# Mutations in a minibinder against a DUF523 domain-containing protein

The target is a DUF523 domain-containing protein.

Target sequence: MYIVSACLAGIKCRYDGKSSENEFVMRLIKEDKAFAVCPELLGGLKTPRPACEVTIDTDGNRKVVTKDGKGYTKEFEEGARKTLEFAKKKGINKAILKSKSPSCGCGLIHDGSFTGALTRGDGLTAELLIKAGLEVYTDKQLEENLNKKI

Starting binder sequence: QNHLSPKEKIERLRKKAKREVRKKKGEAKKKLVKKSKLMFNEIAKEDPNLLKEVMIAYEELEMLV

Modelled complex:
């Protein structure tokens, strides 16, 4: 049983109102082996919404902001907490998360410049799940693993 | 219908699904739960702002099995 980023399940919950449907994730959904979650919607955001990136404030704390500086850190944190609570309640220990997202990115996220530049780090939900001991995969890691098996 | 919000429509669908599942036993019940979850996933694909309600539907249906 997996938690999956809802956009990978074909749910149009991305900030721009699109999805990122993934064939392997859709198979898991059809087989009743995955739960689709969107931490940003769980945290009270809607789709569409302004794009957000993770930044570091002057005190060294991570913040999630829009390009014009509007803050959504609390919503992202609440969505992460609700996602972890759901995983614990269901005994789920595996996740497939959307790459680069400020919630779901794992290993690489946008660097807060709003230029497409990437930095090492995890989105707020990915970080919380990893710290709790879940096995977290990205859609990109899944694609690479399938290619290597061939 | 025209008066019902998307949230009210999905609430009615959740109640109907629970009633139908309660009428079933064994493997027929498990099959109906799986079919109902797929229906709610399709609802979320069409209106992603209902995903919270879809997650509630999943939990409610799983508790019946």
């Amino acid at each position: 049983m997996y938690i999956v980023s809802a956009c990978l399940a074909g749910i149009k919950c991305r900030y721009d109102g699109k999805s990122s449907e993934n064939e392997f994730v859709m198979r898991l959904i059809k087989e009743d082996k995955a739960f689709a979650v969107c931490p940003e919607l769980l945290g009270g955001l809607k789709t569409p919404r302004p794009a957000c990136e993770v930044t570091i404030d002057t005190d060294g704390n991570r913040k999630v902001v829009t390009k014009d500086g509007k803050g959504y850190t609390k919503e992202f944190e609440e969505g992460a907490r609700k996602t972890l609570e759901f995983a614990k309640k269901k005994g789920i220990n595996k996740a497939i998360l959307k790459s680069k997202s400020p919630s779901c990115g794992c290993g690489l996220i946008h660097d807060g410049s709003f230029t497409g530049a990437l930095t090492r780090g995890d989105g707020l939900t990915a970080e919380l799940l990893i710290k709790a001991g879940l096995e977290v995969y990205t859609d990109k890691q899944l694609e690479e693993n399938l290619n290597k098996k061939i | 219908q025209n008066h019902l919000s998307p949230k009210e429509k999905i609430e009615r669908l959740r109640k109907k699904a629970k009633r139908e599942v309660r009428k079933k036993k064994g493997e027929a019940k498990k099959k109906l739960v799986k079919k109902s979850k797929l229906m709610f996933n399709e609802i979320a694909k069409e209106d992603p702002n209902l995903l919270k309600e879809v997650m509630i539907a999943y939990e409610e249906l799983e508790m019946l099995v």

All structures and outcomes are computed rather than measured, with each effect drawn from a comparison of predicted interfaces.

## Lysine 45 to phenylalanine

Predicted affinity is lower than for the starting design. In the binder's second helix, Lys45 lies against target Gly10 and Ile11 and forms a salt bridge with Glu21. Phenylalanine cannot pair with that carboxylate, which may matter, but the candidate has no reliable modelled position.

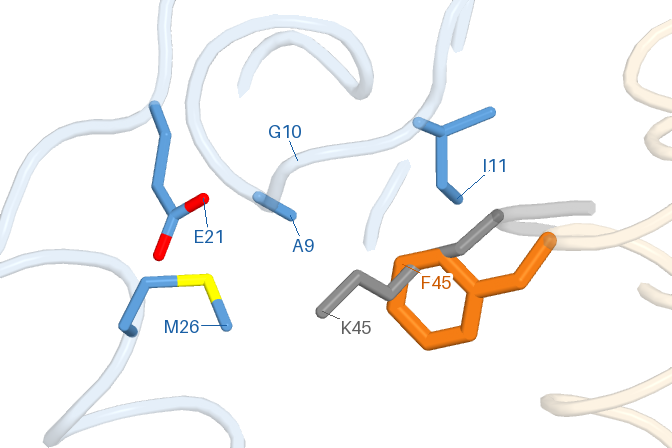
Binder lysine 45 to phenylalanine near target Ile11 and Glu21, with the old side chain gray, the new one orange and target residues blue. Throughout, dashed lines are the polar contacts of just the one model drawn; only those that persist from model to model count as bonds in the text.

## Lysine 45 to aspartate and lysine 52 to tryptophan

The modelled interaction gets much weaker. Binder Lys52, in the third helix, originally touches target Leu42 and hydrogen-bonds to the Leu41 backbone. The new contacts are uncertain: aspartate may repel target Glu21, and tryptophan may be too bulky.

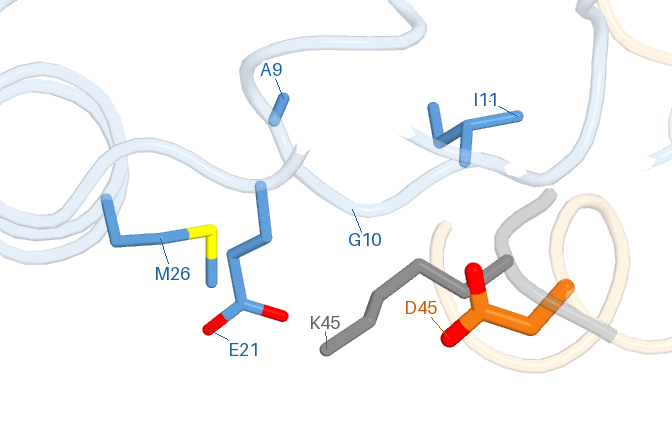
Binder lysine 45 to aspartate near target Ile11 and Glu21.

## Asparagine 49 to leucine and tyrosine 58 to tryptophan

This pair is predicted to destabilize the complex. In the running best, binder loop residue Asn49 hydrogen-bonds to the target's Thr47 backbone, and binder Tyr58 meets target Phe35. A leucine side chain cannot form hydrogen bonds, but without a dependable structure the cause remains open.

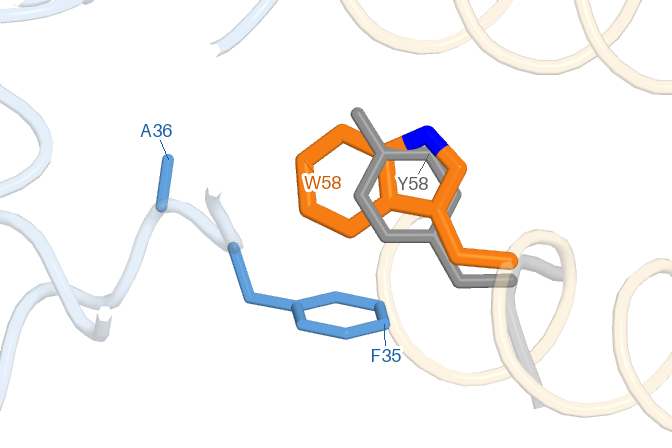
Binder tyrosine 58 to tryptophan near target Phe35 and Ala36.

## Alanine 44 to glycine and leucine 51 to isoleucine

Predicted affinity is lower with these mutations. Beforehand, binder Ala44 touches target Ile11, while binder Leu51 rests against target Val37, Cys38 and Leu41. The candidate cannot be placed with confidence; both replacements favor helices less and might loosen this region.

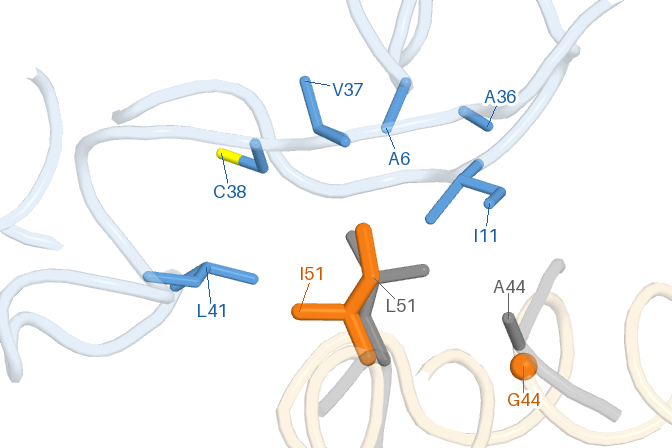
Binder alanine 44 to glycine and leucine 51 to isoleucine near target Ile11, Val37 and Leu41.

## Proline 48 to alanine and lysine 52 to glutamate

The modelled interaction gets stronger, and this candidate becomes the running best. Binder Glu52 still touches target Leu42 and gives up the hydrogen bond to Leu41, but forms a salt bridge with target Lys82, which previously faced another lysine. Replacing repulsion with attraction plausibly helps, although neither mutation is tested alone.

In the binder's loop, Ala48 keeps target Lys12 and Cys13 but loses Thr47. Elsewhere, binder Asn49 gains contact with target Lys46, and binder Lys45 loses its salt bridge.

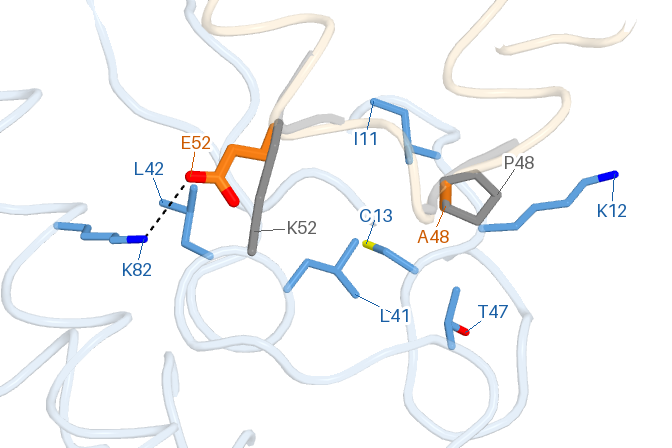
Binder proline 48 to alanine and lysine 52 to glutamate near target Lys12, Cys13 and Lys82.

## Lysine 37 to arginine, leucine 51 to valine and glutamate 62 to arginine

Predicted affinity is much lower. Binder Arg37 trades the salt bridge with target Asp32 for contact with Ile29, while binder Arg62 pairs with target Asp32 instead of Lys90. The binder's shorter Val51 reaches only target Leu41. Thinner packing and rearranged charges may outweigh the return of the binder's Lys45 salt bridge.

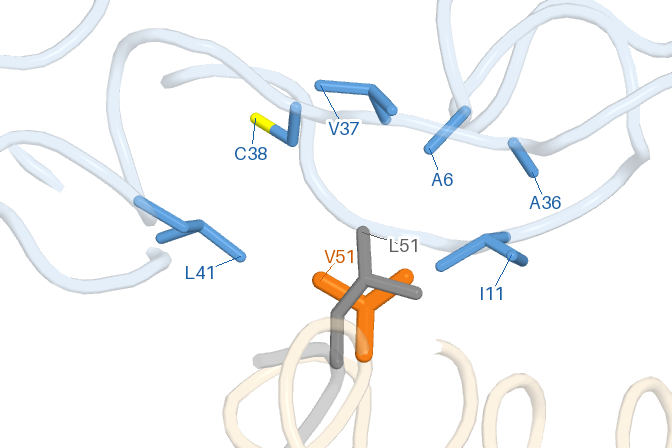
Binder leucine 51 to valine near target Val37, Cys38 and Leu41.

## Alanine 48 to tryptophan

This mutation is predicted to destabilize the complex greatly. Binder Ala48 sits against target Lys12 and Cys13, where proline also fits. No trustworthy arrangement emerges for tryptophan, suggesting too little room for its large ring.

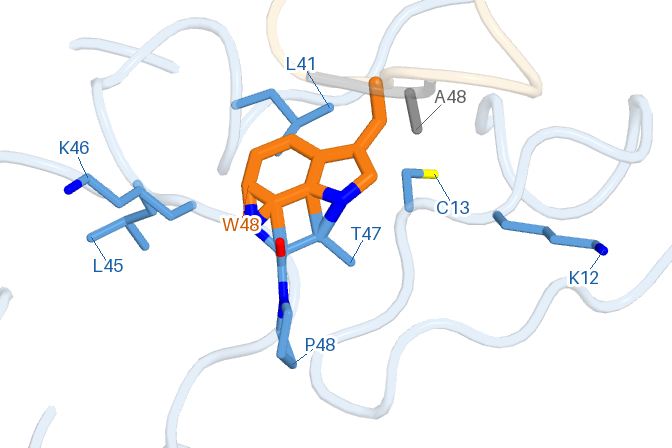
Binder alanine 48 to tryptophan near target Lys12, Cys13 and Thr47.

## Lysine 37 to asparagine, lysine 45 to valine and leucine 51 to isoleucine

The modelled interaction becomes far weaker, and the new contacts are unresolved. Neutral Asn37 on the binder cannot keep the salt bridge to target Asp32. Valine and isoleucine branch near the backbone and may suit these helical positions poorly.

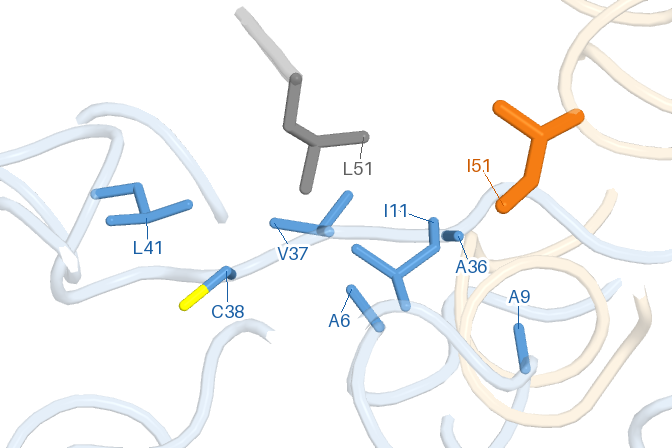
Binder leucine 51 to isoleucine, overlaid on the earlier design's pose, near target Val37, Cys38 and Leu41.

## Glutamate 62 to methionine

This candidate's predicted affinity is lower. Binder Glu62, in the third helix, forms a salt bridge with target Lys90, which methionine only grazes. The lost charge pair probably accounts for the decline, despite added contact between binder Glu59 and target Phe86.

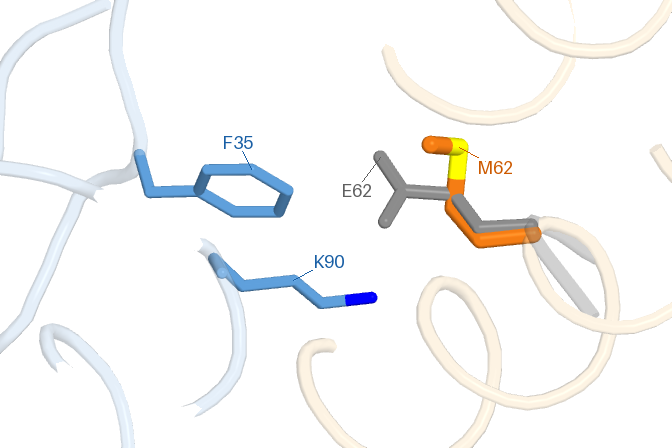
Binder glutamate 62 to methionine near target Phe35 and Lys90.

## Asparagine 41 to histidine

The modelled interaction gets much stronger, and the mutation joins the running best. In the binder's second helix, Asn41 scarcely reaches target Ile29. Histidine nestles against target Ala9, Ile11 and Ile29 and hydrogen-bonds to the Ala9 backbone. Its ring appears to fill an underused, largely nonpolar site while offering a polar nitrogen to the backbone. Binder Lys45 also regains its bridge to target Glu21, and binder Leu38 meets target Lys30.

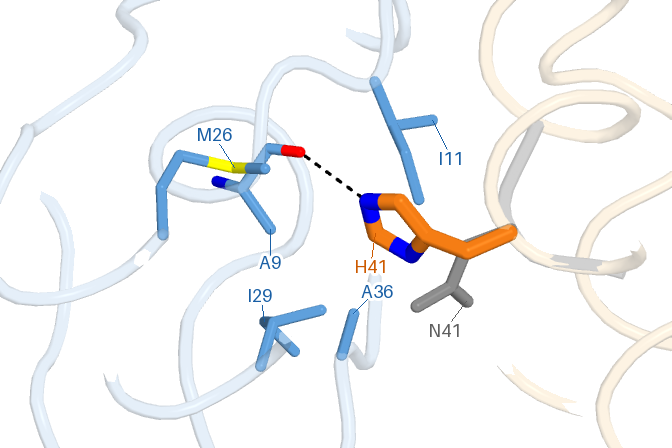
Binder asparagine 41 to histidine near target Ala9, Ile11 and Ile29.

## Isoleucine 10 to leucine, glutamate 27 to serine and alanine 28 to lysine

Predicted affinity is essentially unchanged, so the running best stands. These positions in the binder's first and second helices make no consistent target contact before or after mutation.

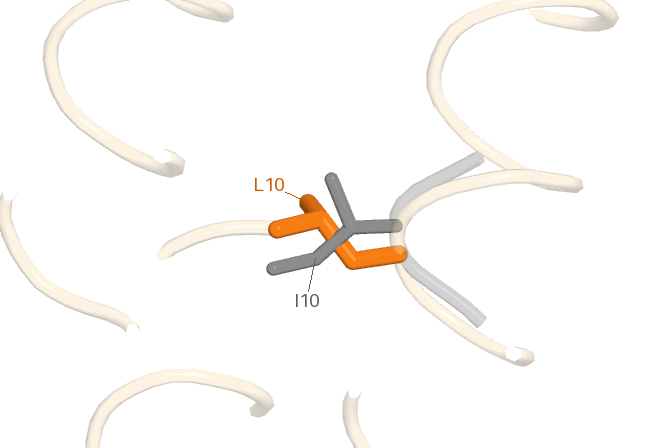
Binder isoleucine 10 to leucine, with no target residue close enough to draw.

## Lysine 34 to arginine, alanine 44 to leucine and leucine 51 to phenylalanine

Together these are predicted to destabilize the complex. Binder Arg34 loses target Glu31, and binder Leu44 keeps target Ile11. Binder Phe51 spreads across more of the target, including Ala36 and Leu42, but binder Glu52 loses contact with that leucine and binder Glu62 approaches the like-charged target Asp32. The extra bulk may disturb the surrounding fit.

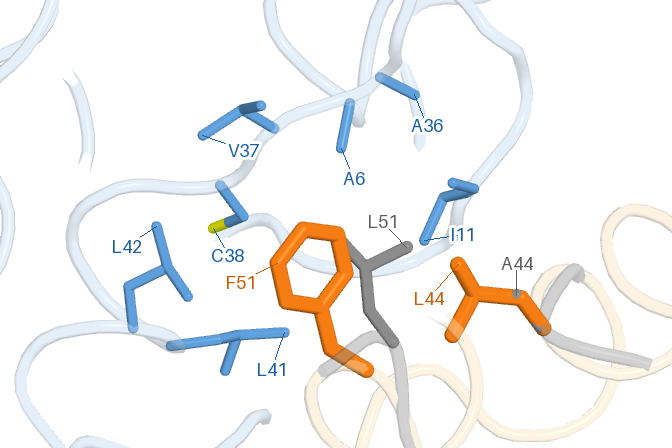
Binder alanine 44 to leucine and leucine 51 to phenylalanine near target Ile11, Ala36 and Leu42.

## Alanine 44 to isoleucine, glutamate 59 to serine and glutamate 62 to glutamine

Predicted affinity is far lower. Binder Ile44 still touches target Ile11, but the neutral replacements for the glutamates lose the salt bridges to target Lys89 and Lys90. That loss likely contributes, though the isoleucine may too.

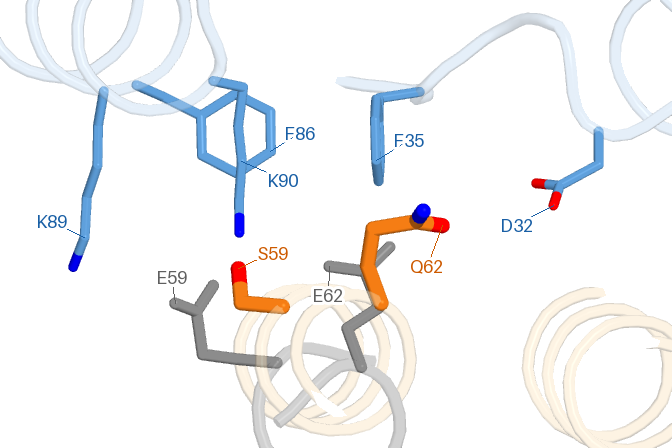
Binder glutamate 59 to serine and glutamate 62 to glutamine near target Lys89 and Lys90.

## Arginine 19 to lysine, glutamate 27 to serine and tyrosine 58 to methionine

These mutations are predicted to stabilize the complex, and all are carried forward. Binder Met58 gives up the tyrosine's contact with target Phe35, and none of the new residues touches the target consistently. The contacts do not explain the gain.

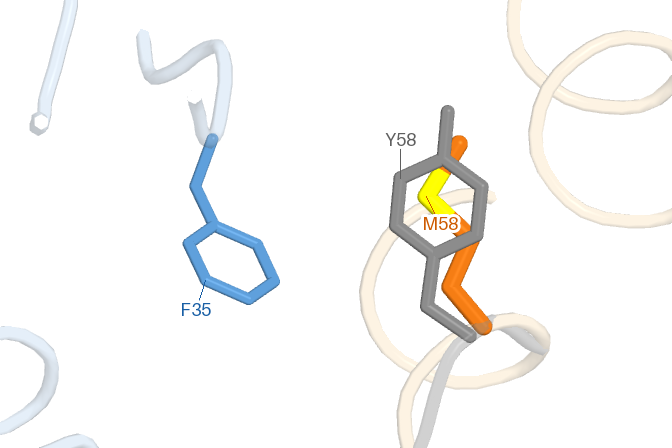
Binder tyrosine 58 to methionine near target Phe35.

## Glutamate 59 to arginine

The modelled interaction gets weaker. Binder Glu59 pairs with target Lys89, whereas arginine puts a positive charge beside that lysine, probably turning attraction into repulsion.

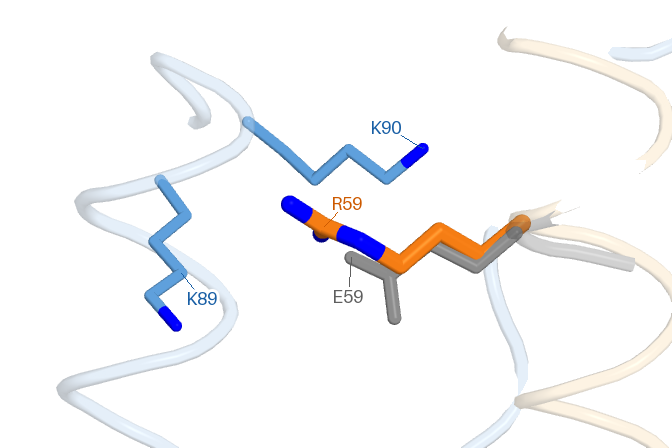
Binder glutamate 59 to arginine near target Lys89 and Lys90.

## Lysine 34 to arginine

Predicted affinity stays about the same, and the mutation is not kept. In the binder's second helix, arginine loses contact with target Glu31 but retains Asp32. Either positive side chain seems acceptable beside these acidic residues.

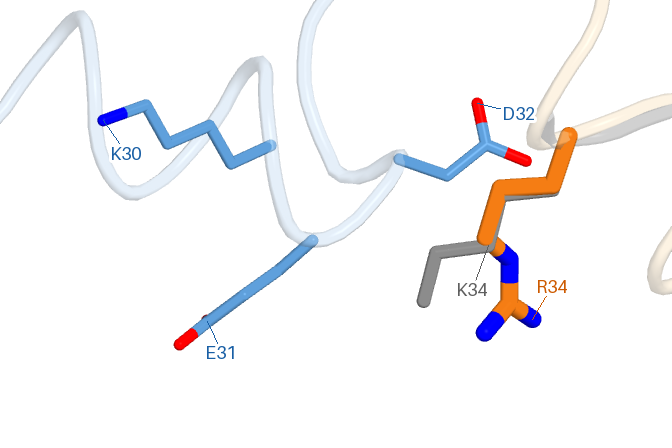
Binder lysine 34 to arginine near target Glu31 and Asp32.

## Lysine 45 to leucine, glutamate 59 to proline and glutamate 62 to valine

This combination is predicted to destabilize the complex severely. The new side chains all touch the target, but the salt bridges to its Glu21, Lys89 and Lys90 disappear. Nonpolar contact apparently fails to compensate, and proline may also distort the binder's third helix.

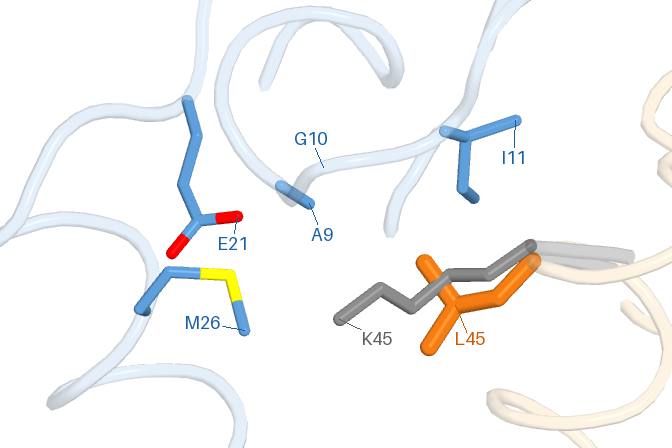
Binder lysine 45 to leucine near target Gly10, Ile11 and Glu21.

## The final design

The overall best carries arginine 19 to lysine, glutamate 27 to serine, asparagine 41 to histidine, proline 48 to alanine, lysine 52 to glutamate and tyrosine 58 to methionine. Its predicted affinity is much higher than the starting design's, and its interface is modelled with confidence.

Final binder sequence: QNHLSPKEKIERLRKKAKKEVRKKKGSAKKKLVKKSKLMFHEIAKEDANLLEEVMIAMEELEMLV

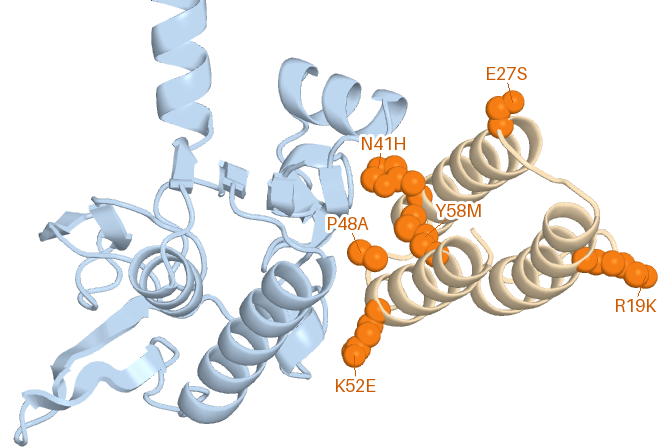
The final complex, with the target pale blue, the binder pale orange and side chains that differ from the start as orange spheres.

## What this target wants from a binder

The predictions most clearly favor histidine at binder position 41, combining a backbone hydrogen bond with packing against target Ala9, Ile11 and Ile29. They also favor complementary charges: binder glutamates at 52, 59 and 62 facing target Lys82, Lys89 and Lys90, and binder lysines at 37 and 45 facing target Asp32 and Glu21.

Binder Leu51 and Met55 cover the nonpolar patch around target Val37, Leu41 and Leu42, while the binder's Ala44, Ala48 and Asn49 fit against target loops. Support for binder positions 37, 44, 49, 51 and 52 comes only from combined mutations, and Met55 is never varied.

On the binder, the predictions argue against a bulky ring at 48, a positive charge at 59, and removing the charge at 45 or 62. More tentatively, they discourage reshaping Ala44 or Leu51, even when the replacement touches more of the target.